The target is a bacterial cyclic nucleotide-binding domain-containing protein.

Target sequence: MRGAPVKALQRVPLFADLTKREVQQIARLFKERRFSSGETVIKEGSGGAAFFVIESGEATVFIRGKKHTTLKPDDYFGEIALIDEGTRMATITATSALVCYGLTFWDFRPLVEANGVIGWKLLQRMAKMLRDTRKE

Starting minibinder sequence: QKKVSEKSLKKLAKLLKEKLNKTDSEADNIVSMIKENGFDNKQAYSYMSEYFLIEGPDGKSTEELKEIFQ

Computed backbone of the complex, before any changes:
């Protein structure tokens, strides 16, 4: 099992303050998963367990049934599931054959708990992202 | 909307151990999260379907999840 591409993960805002080596540790936890065109990958209002990064293909984001944006290779979705057990805020539907790398909260949490430096960096990043949201 | 029953949670714990080789502790932690967050059957099914999609050897959800969370 190859794991997710490190360069794609380095572009994920949640991981922005992590070193390449720390990102490599996370990357090895990802598993490749495939979806057919038309298949719903995550559904708004449902519980969500996994974070996904797109390797190939396209997916469309729907919010309250309305198309919001299109996701392409190296885009990601569902990252809040790595930290929070809340419900999905959007529906993601594959609009082609889609290959993703997926990571569950239950694989991510032990890594973070074992590495307090990663945990602290994630907290600082979340605070920055929250502050940036308020400036809008 | 109907909260997940204790019977369903027990079946889920068994499935996690048998299909995904989770320890008692690992299975109990997942079951506790579902219970503490107050998931209804639909939410629990969706959550666990994603979990089995990633963690399962076949990369697929299982029909047993549908039976547990009807």
């Amino acid at each position: 099992m190859r794991g997710a591409p490190v360069k794609a993960l380095q572009r994920v805002p949640l991981f922005a303050d992590l070193t390449k080596r720390e990102v490599q540790q996370i990357a090895r936890l990802f598993k490749e998963r495939r979806f057919s065109s038309g298949e719903t990958v995550i559904k708004e209002g449902s519980g969500g367990a996994a974070f996904f990064v797109i390797e190939s293909g396209e997916a469309t984001v729907f919010i309250r049934g309305k198309k919001h944006t299109t996701l392409k290779p190296d885009d990601y979705f569902g990252e809040i599931a790595l930290i929070d057990e809340g419900t999905r805020m959007a529906t993601i539907t594959a609009t082609s054959a889609l290959v993703c790398y997926g990571l569950t909260f239950w694989d991510f949490r032990p890594l973070v708990e074992a590495n307090g430096v990663i945990g602290w960096k994630l907290l600082q990043r979340m605070a920055k992202m929250l502050r940036d949201t308020r400036k809008e | 909307q109907k909260k997940v029953s204790e019977k369903s949670l027990k079946k889920l714990a068994k499935l996690l151990k048998e299909k995904l080789n989770k320890t008692d502790s690992e299975a109990d932690n997942i079951v506790s999260m579902i219970k503490e967050n107050g998931f209804d059957n639909k939410q629990a099914y969706s959550y666990m379907s994603e979990y089995f999609l990633i963690e399962g050897p076949d990369g697929k959800s299982t029909e047993e999840l549908k039976e547990i969370f009807q």

Every structure here is predicted, and every outcome comes from comparing computed interfaces rather than from measurement.

What does I30→V/Q43→E/I54→F do to the binder's predicted affinity for the target?

Result: It lowers it sharply, so the starting design remains the parent sequence, the one on which candidates are built. In the parent, binder I30 rests against target W106, Q43 only grazes the target, and I54 fits against target F52, G102 and T104. The candidate cannot be placed on the target reliably, so its contacts cannot show which substitution is responsible.

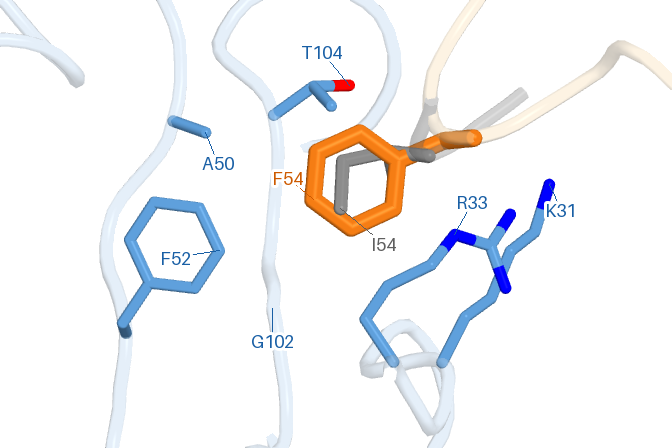
I54→F near target F52, G102 and T104, with the old side chain gray, the new one orange and the target's residues blue. Only one of the repeated predictions is pictured each time, with dashes for its possible hydrogen bonds; the text follows the consensus of the predictions, so the two can differ.

Is the Y47→M candidate predicted to be a stronger binder than the parent sequence?

Result: Yes, stronger, and M47 is carried forward. On the binder's third helix, Y47 lies along target G47, G48 and A49 and hydrogen-bonds to W106. Methionine keeps the A49 contact and packs against target F105 and W106, while binder I34 and F39 gain contacts with target W106 and E85, respectively. A flexible, nonpolar chain may suit this aromatic patch better than a rigid ring.

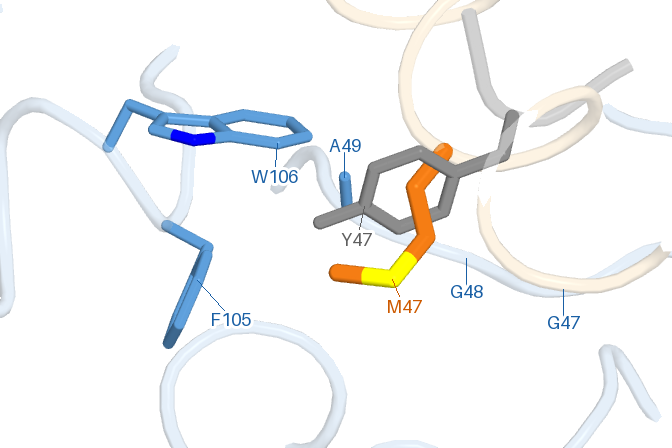
Y47→M beside target G47, G48, A49, F105 and W106.

Does E50→A reduce predicted binding to the target?

Result: Yes, it reduces it, and the parent keeps E50. This third-helix glutamate hydrogen-bonds to the backbone of target A49 and A50 and forms a salt bridge with target R88. Alanine touches the same loop, but its methyl group can make neither kind of bond. New backbone hydrogen bonds from binder S46 apparently do not make up the difference.

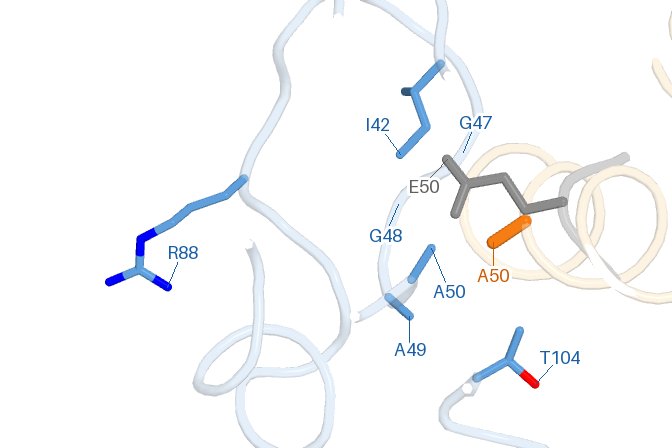
E50→A with the target's G47 to A50 loop and R88.

For modelled binding, is the I54→V candidate an upgrade or a downgrade?

Result: Neither; it is a sideways move, and I54 stays. Near the end of the third helix, valine still covers target F52, G102 and T104. It loses contact with target K31 but gains a backbone hydrogen bond to target R33. This patch seems to tolerate a slightly smaller branched side chain.

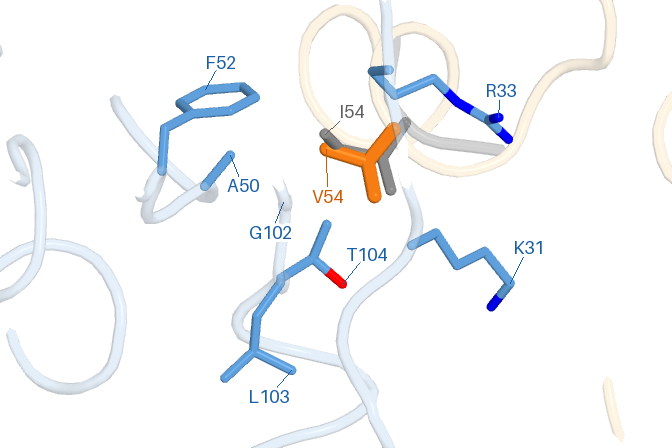
I54→V among target K31, R33, F52, G102 and T104.

What does Q43→T do to the binder's computed affinity?

Result: Nothing meaningful; predicted affinity holds steady and the parent is unchanged. Binder Q43, early in the third helix, hydrogen-bonds to the backbone of target E85, which the shorter threonine hardly reaches. A salt bridge appears elsewhere, between binder K60 and target E39, so the lost bond may be either minor or compensated.

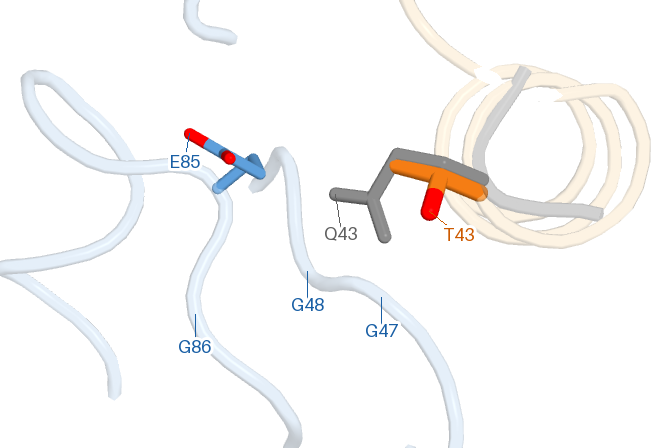
Q43→T near target G47, G48, E85 and G86.

Is the E50→Q candidate expected to bind more strongly than the parent sequence?

Result: No, more weakly, and it is set aside. Glutamine preserves the hydrogen bonds to the backbone of target A49 and A50 and also reaches that of G47, but the salt bridge with target R88 becomes an ordinary hydrogen bond. Since the two side chains are so alike in shape, the missing negative charge is the likely cause.

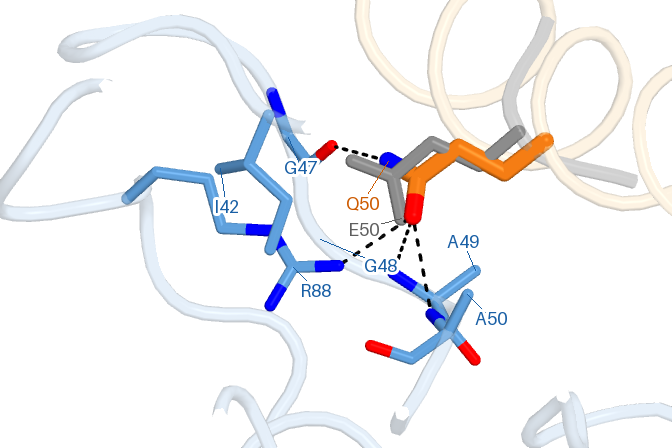
E50→Q beside target G47, G48, A49, A50 and R88.

Does E50→A/L53→I/I54→V reduce modelled binding?

Result: No, predicted binding holds, though the candidate does not replace its parent. Binder A50 gives up the salt bridge with target R88, and I53 only skims target R33 and F35, which L53 engages. Binder V54 keeps the packing at its site and adds a backbone hydrogen bond to target R33. The cost of E50→A alone disappears in this company, for reasons the contacts leave unclear.

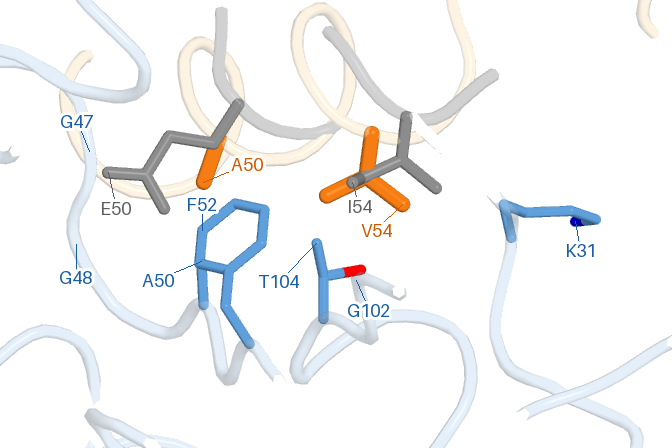
I54→V and E50→A with target K31, G47, G48, F52 and T104.

For predicted binding, is E36→Q/S46→Y/E55→D an upgrade or a downgrade?

Result: A large downgrade, and none of it is kept. In the second helix, binder position 36 loses its faint contact with target R109. In the third, Y46 leans on target K43 and S46 but lacks serine's hydrogen bond to the backbone of target G47, while D55 retains the salt bridge with target K31. Binder M33 and I34 also lose contact with target R109 and W106, respectively. No single substitution can be blamed.

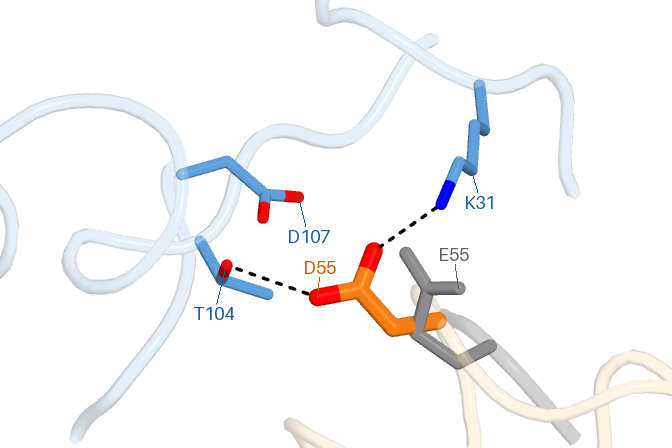
E55→D near target K31, T104 and D107.

What does M47→L do to the binder's expected affinity?

Result: It lowers it, so M47 remains. Leucine still meets target A49 and W106 and adds G48 and E85, but it no longer reaches F105. Binder Q43 also loses its hydrogen bond to target E85. Both side chains are nonpolar, which suggests that methionine's longer, unbranched shape matters here.

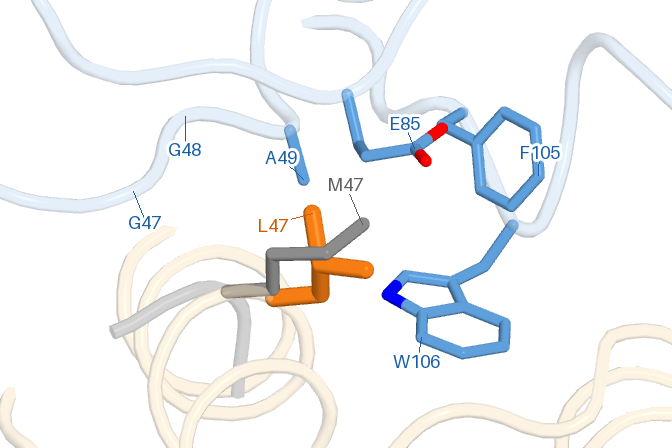
M47→L among target G48, A49, E85, F105 and W106.

Is the I54→A candidate a stronger predicted binder than the parent sequence?

Result: No, far weaker, and it is dropped. Binder I54 covers target K31, F52, G102 and T104, whereas the alanine candidate has no dependable bound arrangement. Given that valine is tolerated, a lone methyl group probably leaves too much of this patch unfilled.

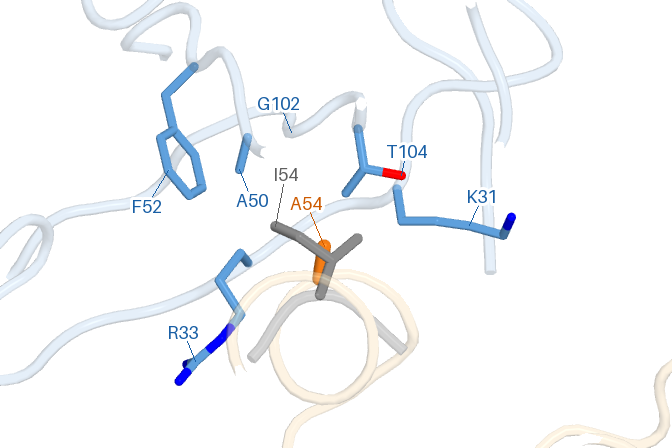
I54→A facing target K31, F52, G102 and T104.

Does N37→D/E50→Q/L53→Y reduce computed binding?

Result: Yes, it reduces it, and the parent stands. In the second helix, binder D37 turns a hydrogen bond with target R109 into a salt bridge, but sits near the similarly charged target E85. Binder Q50 loses the charge pairing with target R88, and Y53 loses leucine's hold on target R33 and F35. E50→Q is unfavorable alone, so the effect of the other two is uncertain.

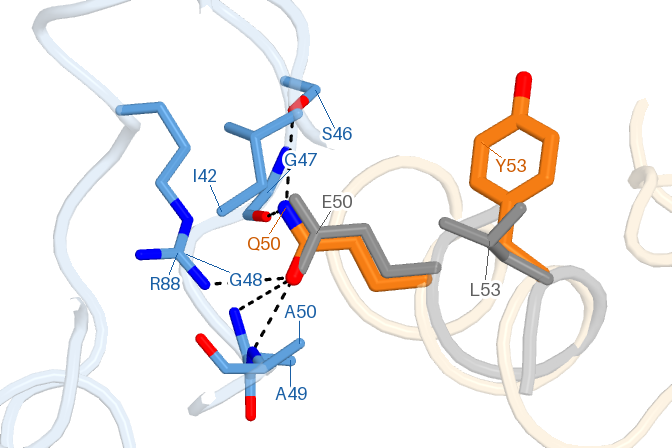
E50→Q and L53→Y with target I42, the S46 to A50 loop and R88.

Is M33→Q/L53→E/I54→F an upgrade or a downgrade for modelled binding?

Result: A steep downgrade, and it is discarded. Binder M33, in the second helix, lies against target F105, W106, R109 and P110; glutamine keeps only W106 and R109. Binder E53 makes no lasting contact, and F54 occupies the isoleucine's site while spreading onto target R33 and A50. Both candidates carrying F54 fare very poorly, hinting that the ring is too bulky, but neither isolates it.

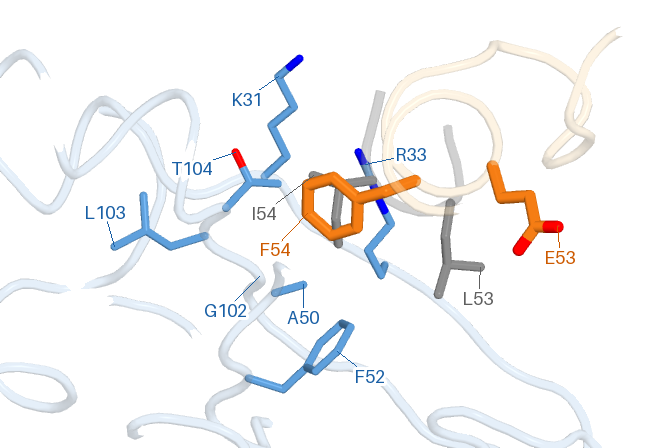
I54→F and L53→E near target R33, A50, F52, G102 and T104.

What does M33→R do to predicted affinity for the target?

Result: It lowers it, and the parent keeps M33. The binder's new arginine forms a salt bridge with target E113, but gives up packing against target F105 and P110 and brings a positive charge close to target R109. Repulsion and lost nonpolar contact plausibly outweigh the new charge pair.

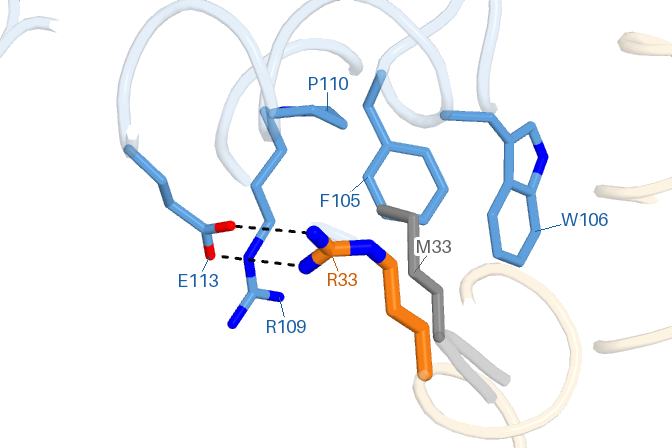
M33→R beside target F105, W106, R109, P110 and E113.

Is the M47→I candidate computed to be a stronger binder than the parent sequence?

Result: No, weaker, so methionine stays. Isoleucine touches target G47, G48 and W106 but misses A49 and F105. Of the residues tried at binder position 47, only methionine packs against target F105, which may explain its advantage over tyrosine, leucine and isoleucine.

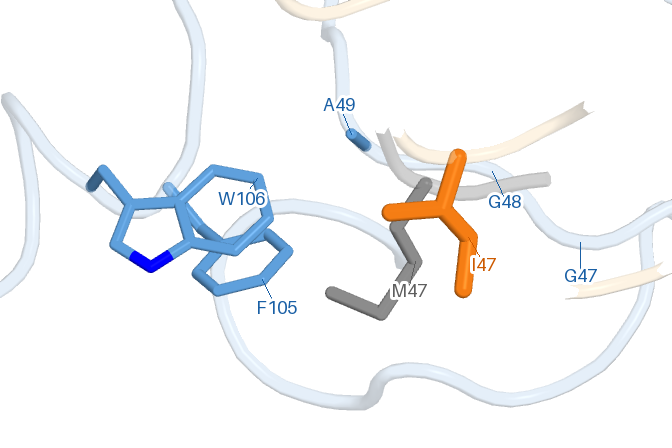
M47→I with target G47, G48, A49, F105 and W106.

Does M48→W reduce expected binding to the target?

Result: Yes, it reduces it greatly, and M48 is retained. Either side chain at this third-helix position contacts target W106. With tryptophan, however, binder I30 loses contact with W106, and binder I54 with target T104. The large ring may disturb how the helices sit against the target.

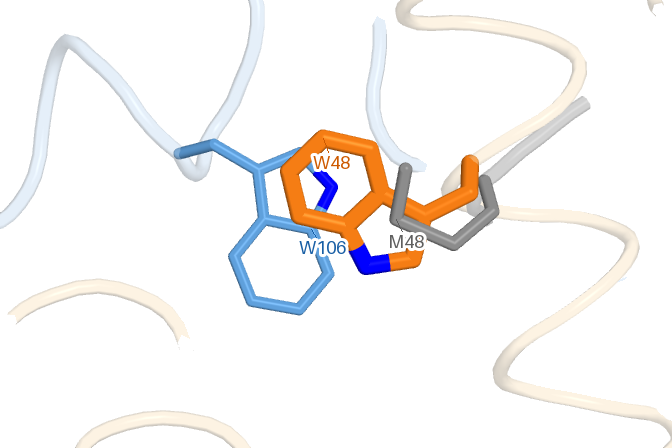
M48→W next to target W106.

For computed binding, is the E50→R candidate an upgrade or a downgrade?

Result: A severe downgrade, leaving the parent as it is. Binder E50 pairs with target R88 and bonds to the nearby loop backbone, while the arginine candidate yields no trustworthy complex. A long, positive side chain would probably crowd that loop and repel R88, consistent with its faring worse than neutral alanine or glutamine.

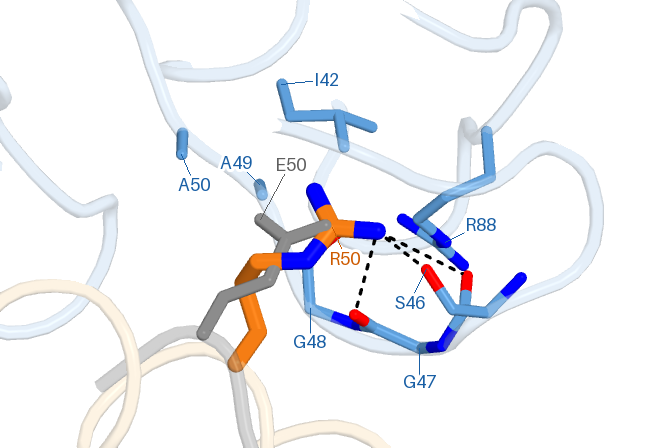
E50→R near target I42, the S46 to A50 loop and R88.

What does E26→K/E50→A/I54→V do to the binder's modelled affinity?

Result: It raises it, and all three substitutions enter the parent sequence. Binder E26, in the second helix, has no consistent contact, whereas lysine forms a salt bridge with target D107 and hydrogen-bonds to the backbone of target W106. Binder A50 sits against target G48 and A49 without the link to R88, and V54 keeps the packing partners of I54. Since E50→A alone is unfavorable and I54→V alone is neutral, K26 is a plausible contributor, but it is never tested alone and the gain belongs to the combination.

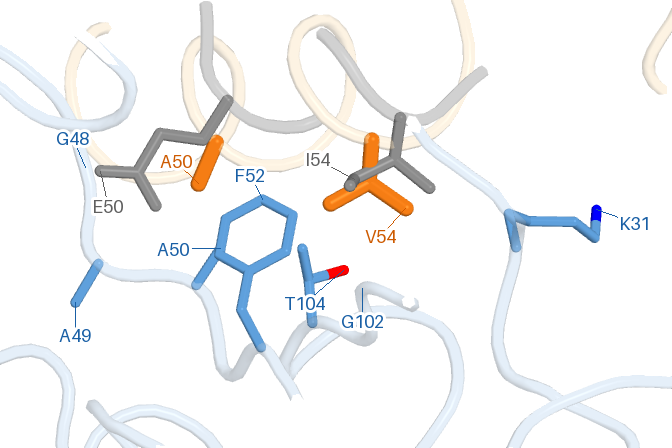
I54→V and E50→A among target K31, G48, A49, F52 and T104.

Is the P57→A candidate predicted to be a stronger binder than the parent sequence?

Result: Yes, stronger, and A57 is kept. This position lies in the loop after the binder's third helix, and neither residue makes sustained contact with the target. Nearby, binder L53 gains packing against target I42. Removing proline's backbone constraint may let the helix end settle differently, though direct contacts do not explain the gain.

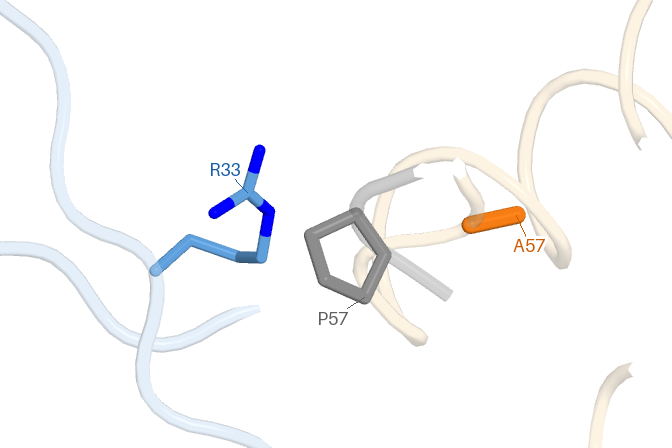
P57→A with target R33.

The best design overall carries E26→K/Y47→M/E50→A/I54→V/P57→A. It is predicted to bind far better than the starting design, and its interface is modelled with confidence.

Final sequence: QKKVSEKSLKKLAKLLKEKLNKTDSKADNIVSMIKENGFDNKQAYSMMSAYFLVEGADGKSTEELKEIFQ

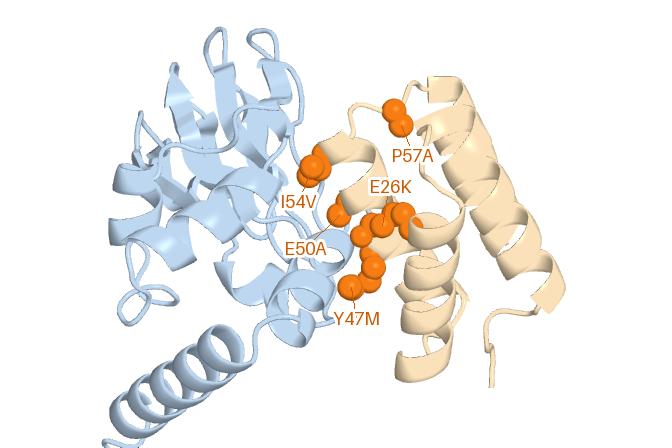
The whole final complex, with the target pale blue, the binder pale orange and the side chains that differ from the start as orange spheres.

The predictions favor a binder that surrounds target W106 with nonpolar and aromatic side chains, here I30, M33, I34, F39, M47, M48 and Y51. Methionine is the best residue tried at binder position 47, where it also reaches target F105, and it is preferred to arginine at 33 and tryptophan at 48. A second patch, on target F52, G102 and T104, calls for a medium-sized branched residue at binder position 54, either valine or isoleucine. Beside it, binder L53 packs against target F35, I42 and F52 and hydrogen-bonds through its backbone to target R33.

Around these patches, the favored design pairs opposite charges: binder K26 with target D107, binder E36 with target R109, and binder E55 with target K31. Binder positions 46 and 50 meet the target's glycine-rich loop, with a small serine at 46. At 50, glutamate beats every single replacement tried, probably by pairing with target R88, yet alanine serves in combination with K26 and V54.

The predictions argue most strongly against arginine at binder position 50, alanine at 54 and tryptophan at 48. They also disfavor arginine at 33, glutamine at 50, and leucine or isoleucine at 47. Tyrosine at 46, tyrosine or glutamate at 53, and phenylalanine at 54 deserve caution, although they appear only alongside other substitutions.